# Designing a minibinder against an ASCH domain-containing protein

The target was an ASCH domain-containing protein from a marine sediment metagenome.

Target sequence: MCATAFSVSPILRLKRSSQSGNKVMTAAWQTVYSQNQAYAWIFGSGRIDLTNMAAGDSIEIRVSSRQIAGGAYAIEDMMDYDDAQPTNKQKVTIGSFIDTFGVIVEMRQTAVAVALLTLYCEFSDAIR

Starting minibinder, the first template: GEYELEFTHKGREYLLIYDDDERTAKIKSDGEEWDFKVFRFFVDKEEQLERIKNAFIILYLEQ

Predicted complex (target, then binder):
Amino acid sequence: MCATAFSVSPILRLKRSSQSGNKVMTAAWQTVYSQNQAYAWIFGSGRIDLTNMAAGDSIEIRVSSRQIAGGAYAIEDMMDYDDAQPTNKQKVTIGSFIDTFGVIVEMRQTAVAVALLTLYCEFSDAIR
Amino acid sequence: GEYELEFTHKGREYLLIYDDDERTAKIKSDGEEWDFKVFRFFVDKEEQLERIKNAFIILYLEQ
């Protein structure tokens, strides 16, 4: 209830990253978002729209982060999706990373029904 | 398994239901529902739920 001064964090404004947009898939891992800083920052969110997938398409997404400035990245999770996605579950949400020193989101298309897909990706972060 | 988190944002109550096996989330509030896929980043399910909540607030409630 009361916002005591002793728990107040710096005011940070999350904003859409300019790295958001339509991404053309390839068979090789491609970076769709990459941000790192020498200071701890906030990766706010990611949303990847799988609406364009059809029967015979396969997409892989992996997310890596690091908790030490200049340190090695570790894969946090990797997911794969096949075929047309259910209409009510076509969006993938990437959860936030508080106090991170780097986040990389990579994608590739591992099966092609008709043509390599273009998928919309949206990211937000707070960088000082 | 399924994990739940109740939270309030700007006076509105929400229920987040996270399915760890399917890597999906559903959020319910006042007859509205949001349903989406999520990544599984954390073994600690309380932390996992908190990070999904934060992303939901950013993506669907704050613009």
């Amino acid at each position: 209830m009361c916002a005591t001064a002793f728990s107040v964090s710096p005011i940070l404004r999350l904003k859409r990253s300019s790295q958001s947009g339509n991404k053309v898939m390839t068979a090789a891992w491609q970076t769709v978002y990459s941000q790192n800083q020498a200071y701890a920052w906030i990766f706010g969110s990611g949303r990847i729209d799988l609406t364009n997938m059809a029967a015979g398409d396969s997409i892989e997404i992996r997310v890596s982060s690091r908790q030490i400035a200049g340190g090695a990245y570790a894969i946090e999770d990797m997911m794969d999706y096949d075929d047309a996605q259910p209409t009510n579950k076509q969006k993938v949400t990437i959860g936030s990373f508080i106090d991170t020193f780097g986040v990389i989101v990579e994608m590739r298309q591992t099966a092609v029904a008709v043509a390599l897909l273009t998928l919309y990706c949206e990211f937000s972060d707070a960088i000082r | 398994g399924e994990y739940e988190l109740e939270f309030t944002h700007k006076g509105r109550e929400y229920l987040l239901i996270y399915d760890d096996d399917e890597r999906t989330a559903k959020i319910k509030s006042d007859g509205e529902e949001w349903d989406f896929k999520v990544f599984r980043f954390f073994v600690d399910k309380e932390e996992q739920l908190e990070r999904i909540k934060n992303a939901f607030i950013i993506l669907y409630l704050e613009q």

The structures and the binding outcomes below were all computed; no measured affinity stands behind any of them.

## 1. F42→R

The first design carried the substitution F42→R, in a binder loop. My read on it: probably a gain in affinity, so it became the template. In the model, F42 had no lasting contact with the target. R42 placed a side-chain hydrogen bond on the backbone of target I75, while binder K37 lost its packing against target K89. A likely reason for the gain is that arginine's polar side chain can hydrogen-bond, which phenylalanine's cannot.

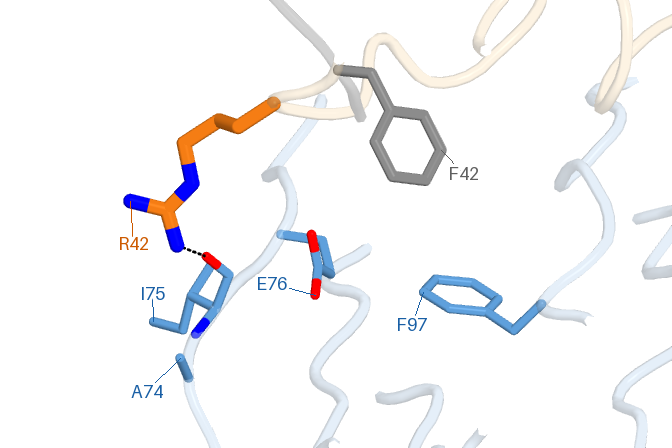
Close-up of F42→R, with the old side chain in gray, the new one in orange and target residues A74, I75, E76 and F97 in blue. Each close-up shows one of several predicted models, with close polar atoms joined by dashes; the discussion ignores those that don't recur across predictions.

## 2. L59→W

The next design put L59→W on the binder's helix. The variant was predicted to bind the target worse, and the template stayed as it was. L59 had packed against target S45 and R47. W59 kept both contacts, added a hydrogen bond to S45, and reached G46, E122, F123 and S124. Elsewhere, though, binder R23 lost its salt bridge with target D77, F39 its packing on V92, and R40 a backbone hydrogen bond to D77. The large ring's local gains perhaps did not pay for those losses.

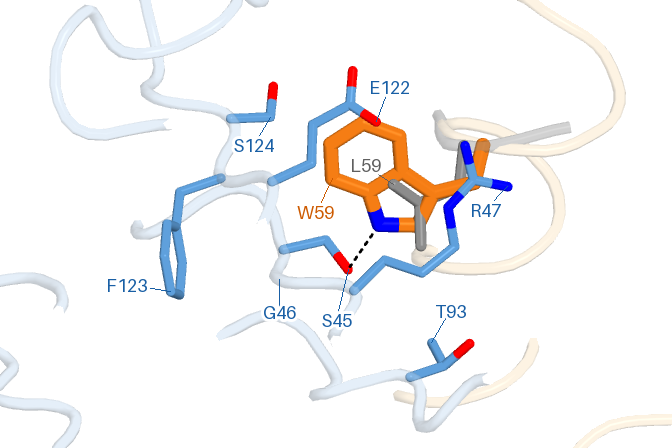
Close-up of L59→W, with target residues S45, G46, R47, T93, E122, F123 and S124.

## 3. F39→L

This design made the substitution F39→L on a binder strand. The computed verdict was beneficial, by a wide margin, and L39 entered the template. Both side chains packed on the same target residues, I61, V63, D77, M79, V92 and I94, and both kept the backbone pairing with T93. New contacts were modest: K37 on K89, R40 on D77 and F41 on F43. The contact list does not account for so large an effect. One inference is that the smaller leucine filled this greasy patch with less crowding.

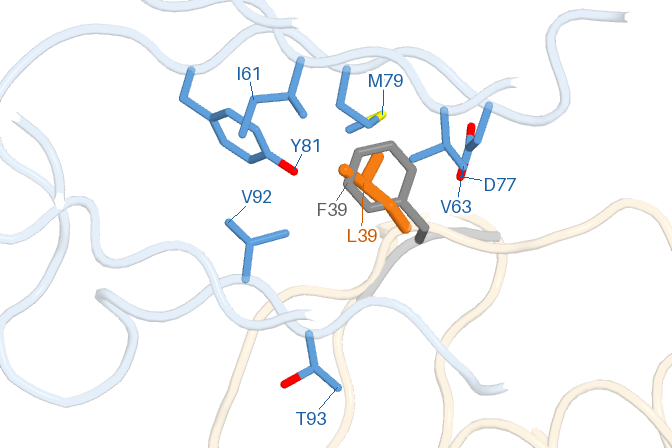
Close-up of F39→L, with target residues I61, V63, D77, M79, Y81, V92 and T93.

## 4. E22→A

Here the substitution was E22→A, in a binder loop. With it introduced, the predicted affinity held steady, and the template was kept. E22 had only grazed target M79, and A22 touched nothing on the target for long. With so little contact at stake, a flat result is unsurprising.

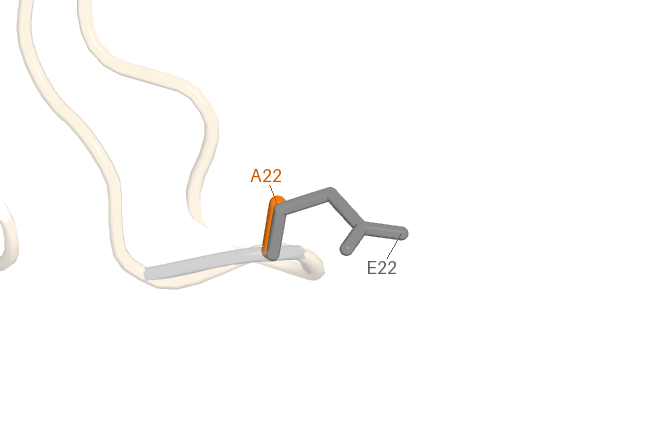
Close-up of E22→A, where no target residue is close enough to be drawn.

## 5. E62→M

This design carried E62→M, in the loop near the binder's C-terminus. Versus the template, it was probably the weaker binder, and it was not carried forward. E62 had made no lasting contact, whereas M62 packed against target F6 and I11. Greasy contacts of that kind would normally be expected to help, so the modelled contacts leave the loss unexplained.

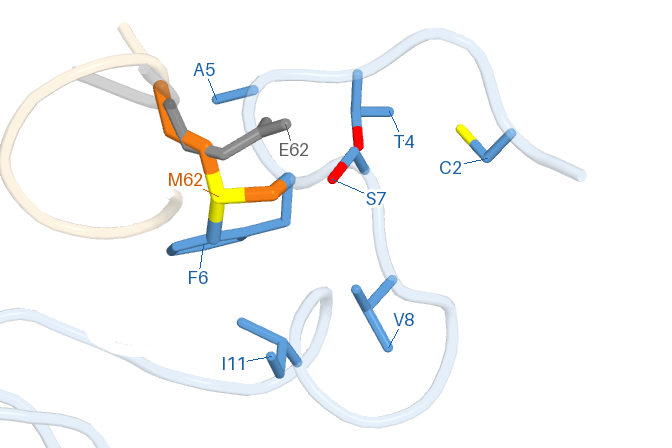
Close-up of E62→M, with target residues C2, T4, A5, F6, S7, V8 and I11.

## 6. L39→W

Position 39 came up again, this time as L39→W. Predicted binding to the target was much lower, and L39 stayed in the template. The model could not place this variant reliably, so its contacts cannot be compared with leucine's. Size is the plausible culprit: tryptophan is far bulkier than leucine, and phenylalanine, also larger, had already ranked below leucine here.

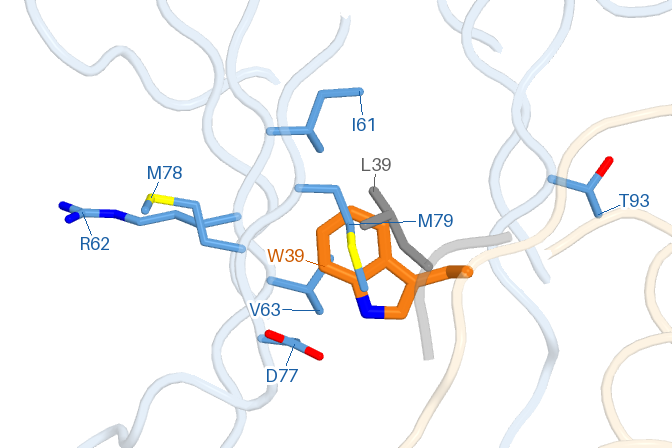
Close-up of L39→W, with target residues I61, R62, V63, D77, M78, M79 and T93.

## 7. K37→M

This design changed a strand residue, K37→M. My read: probably a loss in affinity, so K37 was retained. K37 had packed on target L50, Y81, Q85, K89 and V92, and its side chain had hydrogen-bonded to Q85 and to the backbone of K89. M37 kept the packing on Y81, K89 and V92, picked up Q90, and held the backbone pairing with K91 and T93. Both side-chain hydrogen bonds went, as did the contacts with L50 and Q85. Methionine cannot replace those hydrogen bonds, which probably explains the loss.

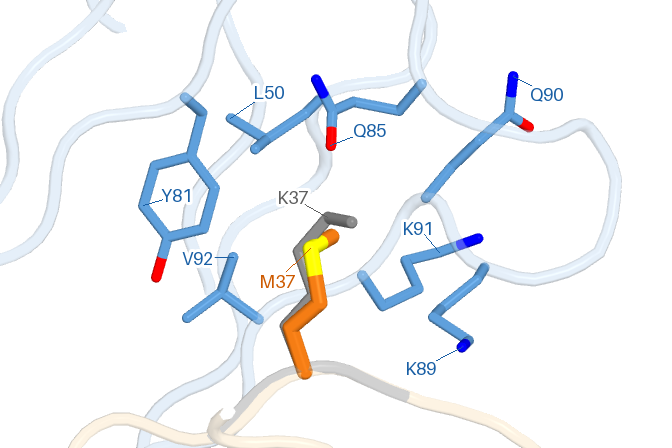
Close-up of K37→M, with target residues L50, Y81, Q85, K89, Q90, K91 and V92.

## 8. F36→T

The substitution here was F36→T, next door on the same strand. The variant was predicted to bind the target worse, and the template did not change. F36 had packed on target T93. T36 still did, and added side-chain hydrogen bonds to T93 and to the backbone of K91 and T93. Binder F41 lost its contact with S65. On paper that is a net gain in contacts, so the reason must be tentative: threonine is small and lacks the broad aromatic face that phenylalanine offers T93.

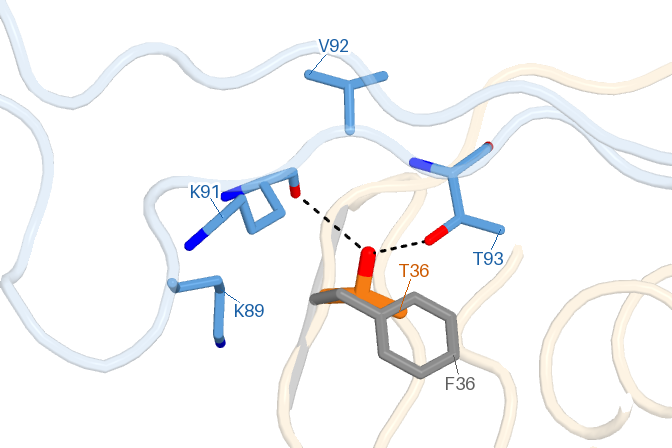
Close-up of F36→T, with target residues K89, K91, V92 and T93.

## 9. K37→E

Position 37 was tested again with K37→E. The computed verdict was detrimental, and heavily so; K37 stayed. E37 kept its packing on target Y81 and V92 and its backbone pairing with K91 and T93. It lost the packing on L50, Q85 and K89, along with both side-chain hydrogen bonds. Nearby, binder D35 moved its packing from K89 to N88, and F36 gained K91. As with methionine, the missing hydrogen bonds probably hurt, and here the side chain's charge was reversed as well.

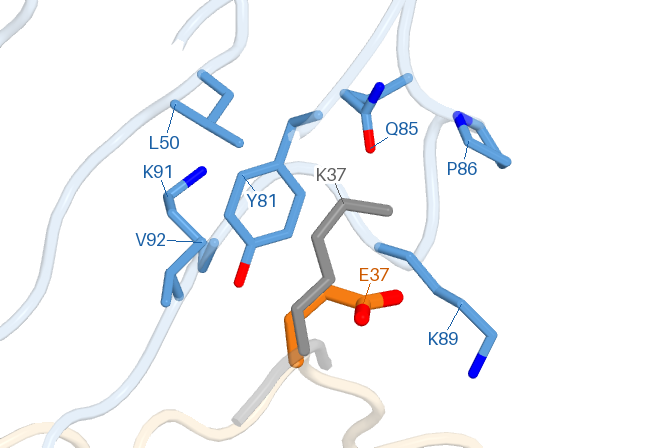
Close-up of K37→E, with target residues L50, Y81, Q85, P86, K89, K91 and V92.

## 10. R23→V

This design introduced R23→V, on another binder strand. With it, the predicted affinity fell sharply, and R23 was kept. R23 had formed a salt bridge with target D77 and packed on M79. V23 kept only the M79 contact. Binder K37 also let go of L50, and L39 of I61 and D77, while T24 gained K89 and F41 gained D77. The simplest inference is that uncharged valine left the acidic D77 without its partner.

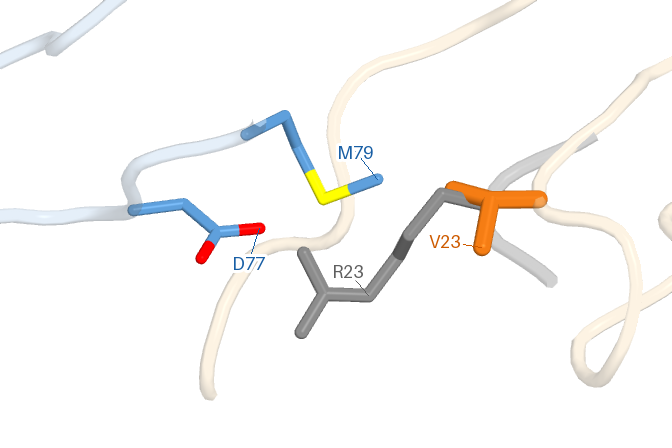
Close-up of R23→V, with target residues D77 and M79.

## 11. E62→K

Position 62 returned with E62→K. Versus the template, this was probably an equally good binder, and the template was left alone. K62 did no more than brush target C2, and binder Y60 gained a hydrogen bond to T93. Even with the charge reversed, little changed, perhaps because this side chain sits at the margin of the interface.

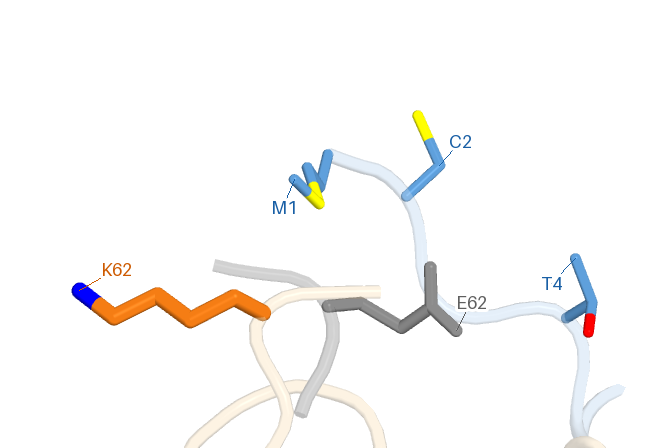
Close-up of E62→K, with target residues M1, C2 and T4.

## 12. F36→E

Here the strand substitution was F36→E. Predicted binding to the target was lower, and F36 remained. The packing on target T93 was replaced by a hydrogen bond to that same residue. As with threonine, a polar contact did not make up for the lost phenylalanine, which suggests that aromatic bulk matters more here.

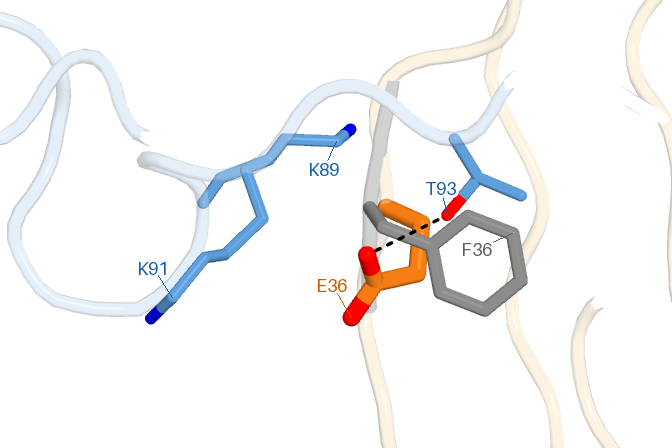
Close-up of F36→E, with target residues K89, K91 and T93.

## 13. L59→N

The helix position seen earlier came back as L59→N. My read: probably a gain in affinity, and N59 joined the template. L59 had packed on target S45 and R47, with its backbone hydrogen-bonded to R47. N59 kept the backbone bond and the R47 packing, and its side chain hydrogen-bonded to S45 and to the backbone of G46. Binder R51 lost a contact with G95. Asparagine's polar side chain probably suits these polar surroundings better than leucine's greasy one.

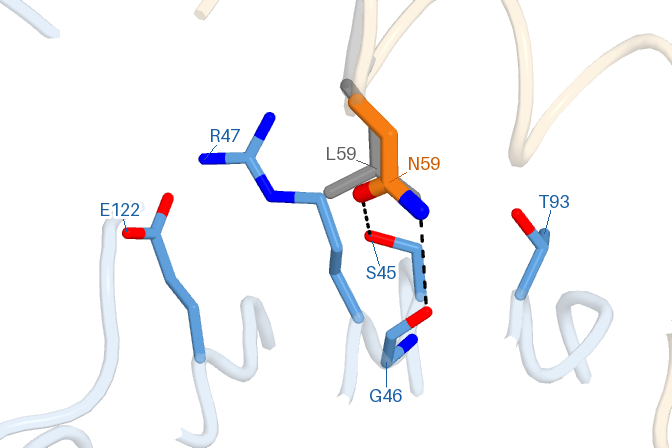
Close-up of L59→N, with target residues S45, G46, R47, T93 and E122.

## 14. R40→Y

This design carried R40→Y, in a binder loop. The variant was predicted to bind the target far worse, and R40 was retained. R40 had formed a salt bridge with target D77, packed on it, and hydrogen-bonded to the backbone of E76. Y40 kept only the backbone hydrogen bond to D77 and gained packing on G95. Neighboring F41 lost F43, V63 and S65, while T24 gained K89 and L39 gained M78. Neutral tyrosine cannot form the salt bridge, which is probably a large part of the cost.

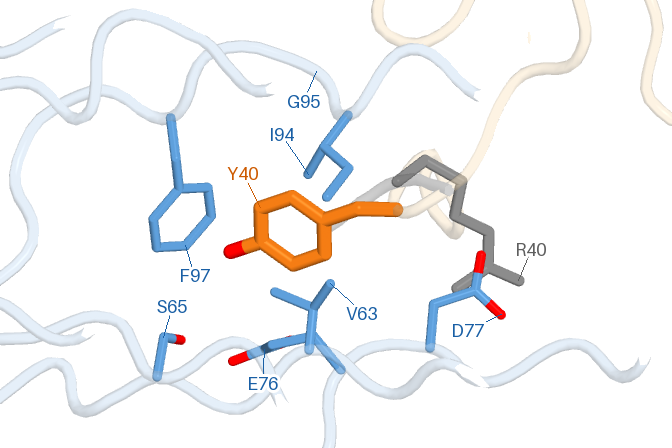
Close-up of R40→Y, with target residues V63, S65, E76, D77, I94, G95 and F97.

## 15. K37→Q

Position 37 was tried once more, as K37→Q. The computed verdict was inconsequential, and the template kept its lysine. Q37 lost the packing on target L50 and Q85 but held on to Y81, K89 and V92, the backbone pairing, and both side-chain hydrogen bonds, to Q85 and to the backbone of K89. Set beside methionine and glutamate, which lost those two bonds, this suggests that hydrogen bonding matters more here than positive charge.

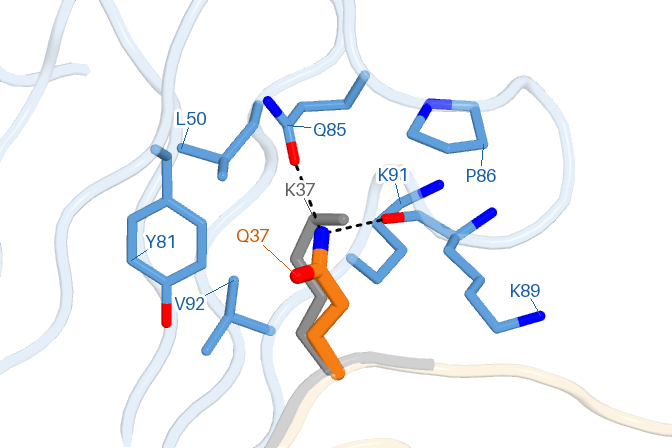
Close-up of K37→Q, with target residues L50, Y81, Q85, P86, K89, K91 and V92.

## 16. A55→K

This design made the helix substitution A55→K. With it introduced, the predicted affinity dropped steeply, and A55 was kept. A55 had packed on target S45 and G95. No trustworthy placement emerged for the lysine variant, so its contacts are unknown. A long, charged side chain probably does not fit where tiny alanine sat against the target.

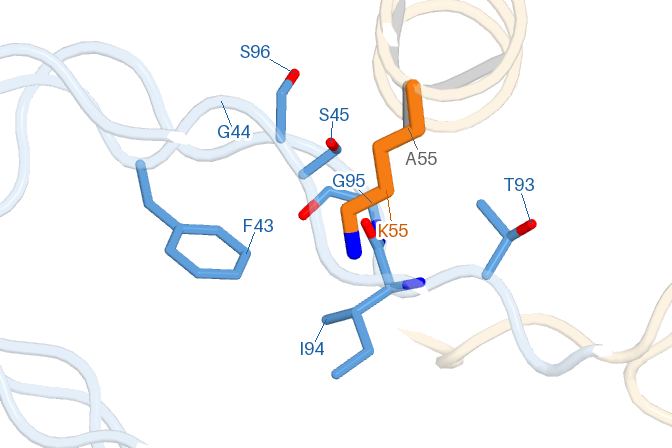
Close-up of A55→K, with the variant laid onto the earlier design's pose and target residues F43, G44, S45, T93, I94, G95 and S96.

## 17. Q63→R

This design changed the binder's last residue, Q63→R. Versus the template, it was probably an equally good binder, and it was not adopted. Q63 had only skimmed target R47 and E122. R63 packed on R47, but that set two positive charges close together. The added contact and the repulsion may roughly cancel.

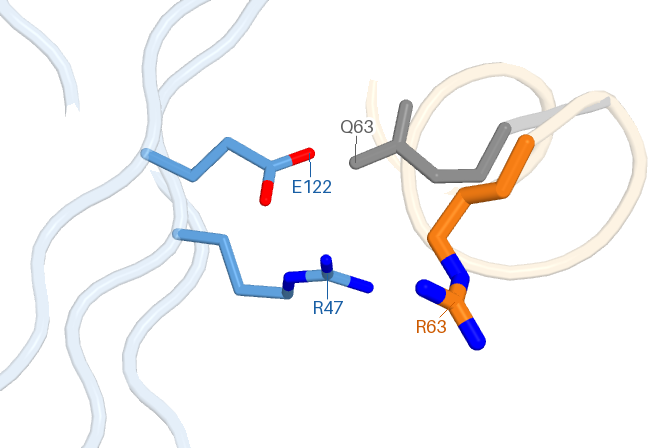
Close-up of Q63→R, with target residues R47 and E122.

## The best design

The best design combined F42→R, F39→L and L59→N, and was predicted to bind far better than the starting minibinder.

Final sequence: GEYELEFTHKGREYLLIYDDDERTAKIKSDGEEWDFKVLRFRVDKEEQLERIKNAFIINYLEQ

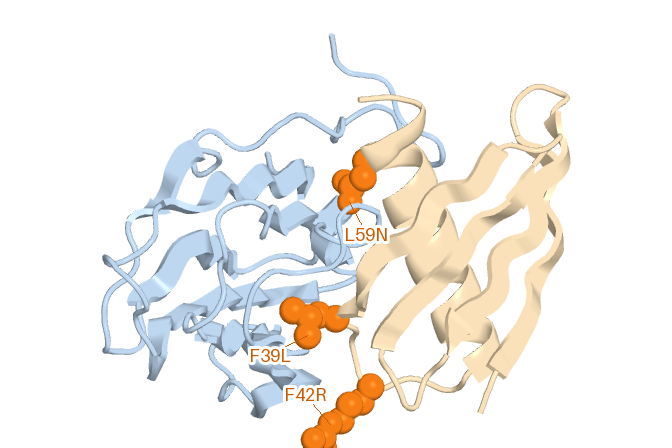
The whole final complex, with the target in pale blue, the binder in pale orange and the side chains that differ from the start as orange spheres.

## What this target wants from a binder

The predictions favor a greasy center with polar and charged contacts around it. At the center, binder position 39 faces target I61, V63, M79, V92 and I94, and wants a mid-sized greasy side chain: leucine ranked above phenylalanine, and tryptophan fared badly.

Target D77 calls for positive charge. Arginine at binder positions 23 and 40 forms salt bridges with it, and losing either was predicted to be costly, though neighboring contacts shifted too. Arginine at 42 was also favored over phenylalanine.

Position 37 needs a side chain that can hydrogen-bond to target Q85 and the backbone of K89. Lysine and glutamine ranked alike, methionine lower, and glutamate far lower. Position 36, against target T93, favors phenylalanine over threonine or glutamate, even though both of those formed hydrogen bonds.

On the helix, position 59 favors asparagine beside target S45, G46 and R47, over leucine and probably over tryptophan, which was tested on an earlier template. Position 55 should stay small; lysine there was strongly disfavored.

The margins are more forgiving. Changes at 22 and 63 made little predicted difference, and so did lysine at 62, though methionine at 62 ranked worse for no clear reason. The broader caution is that more contacts did not reliably mean a better prediction: what a substitution disturbs elsewhere deserves as much attention as what it gains.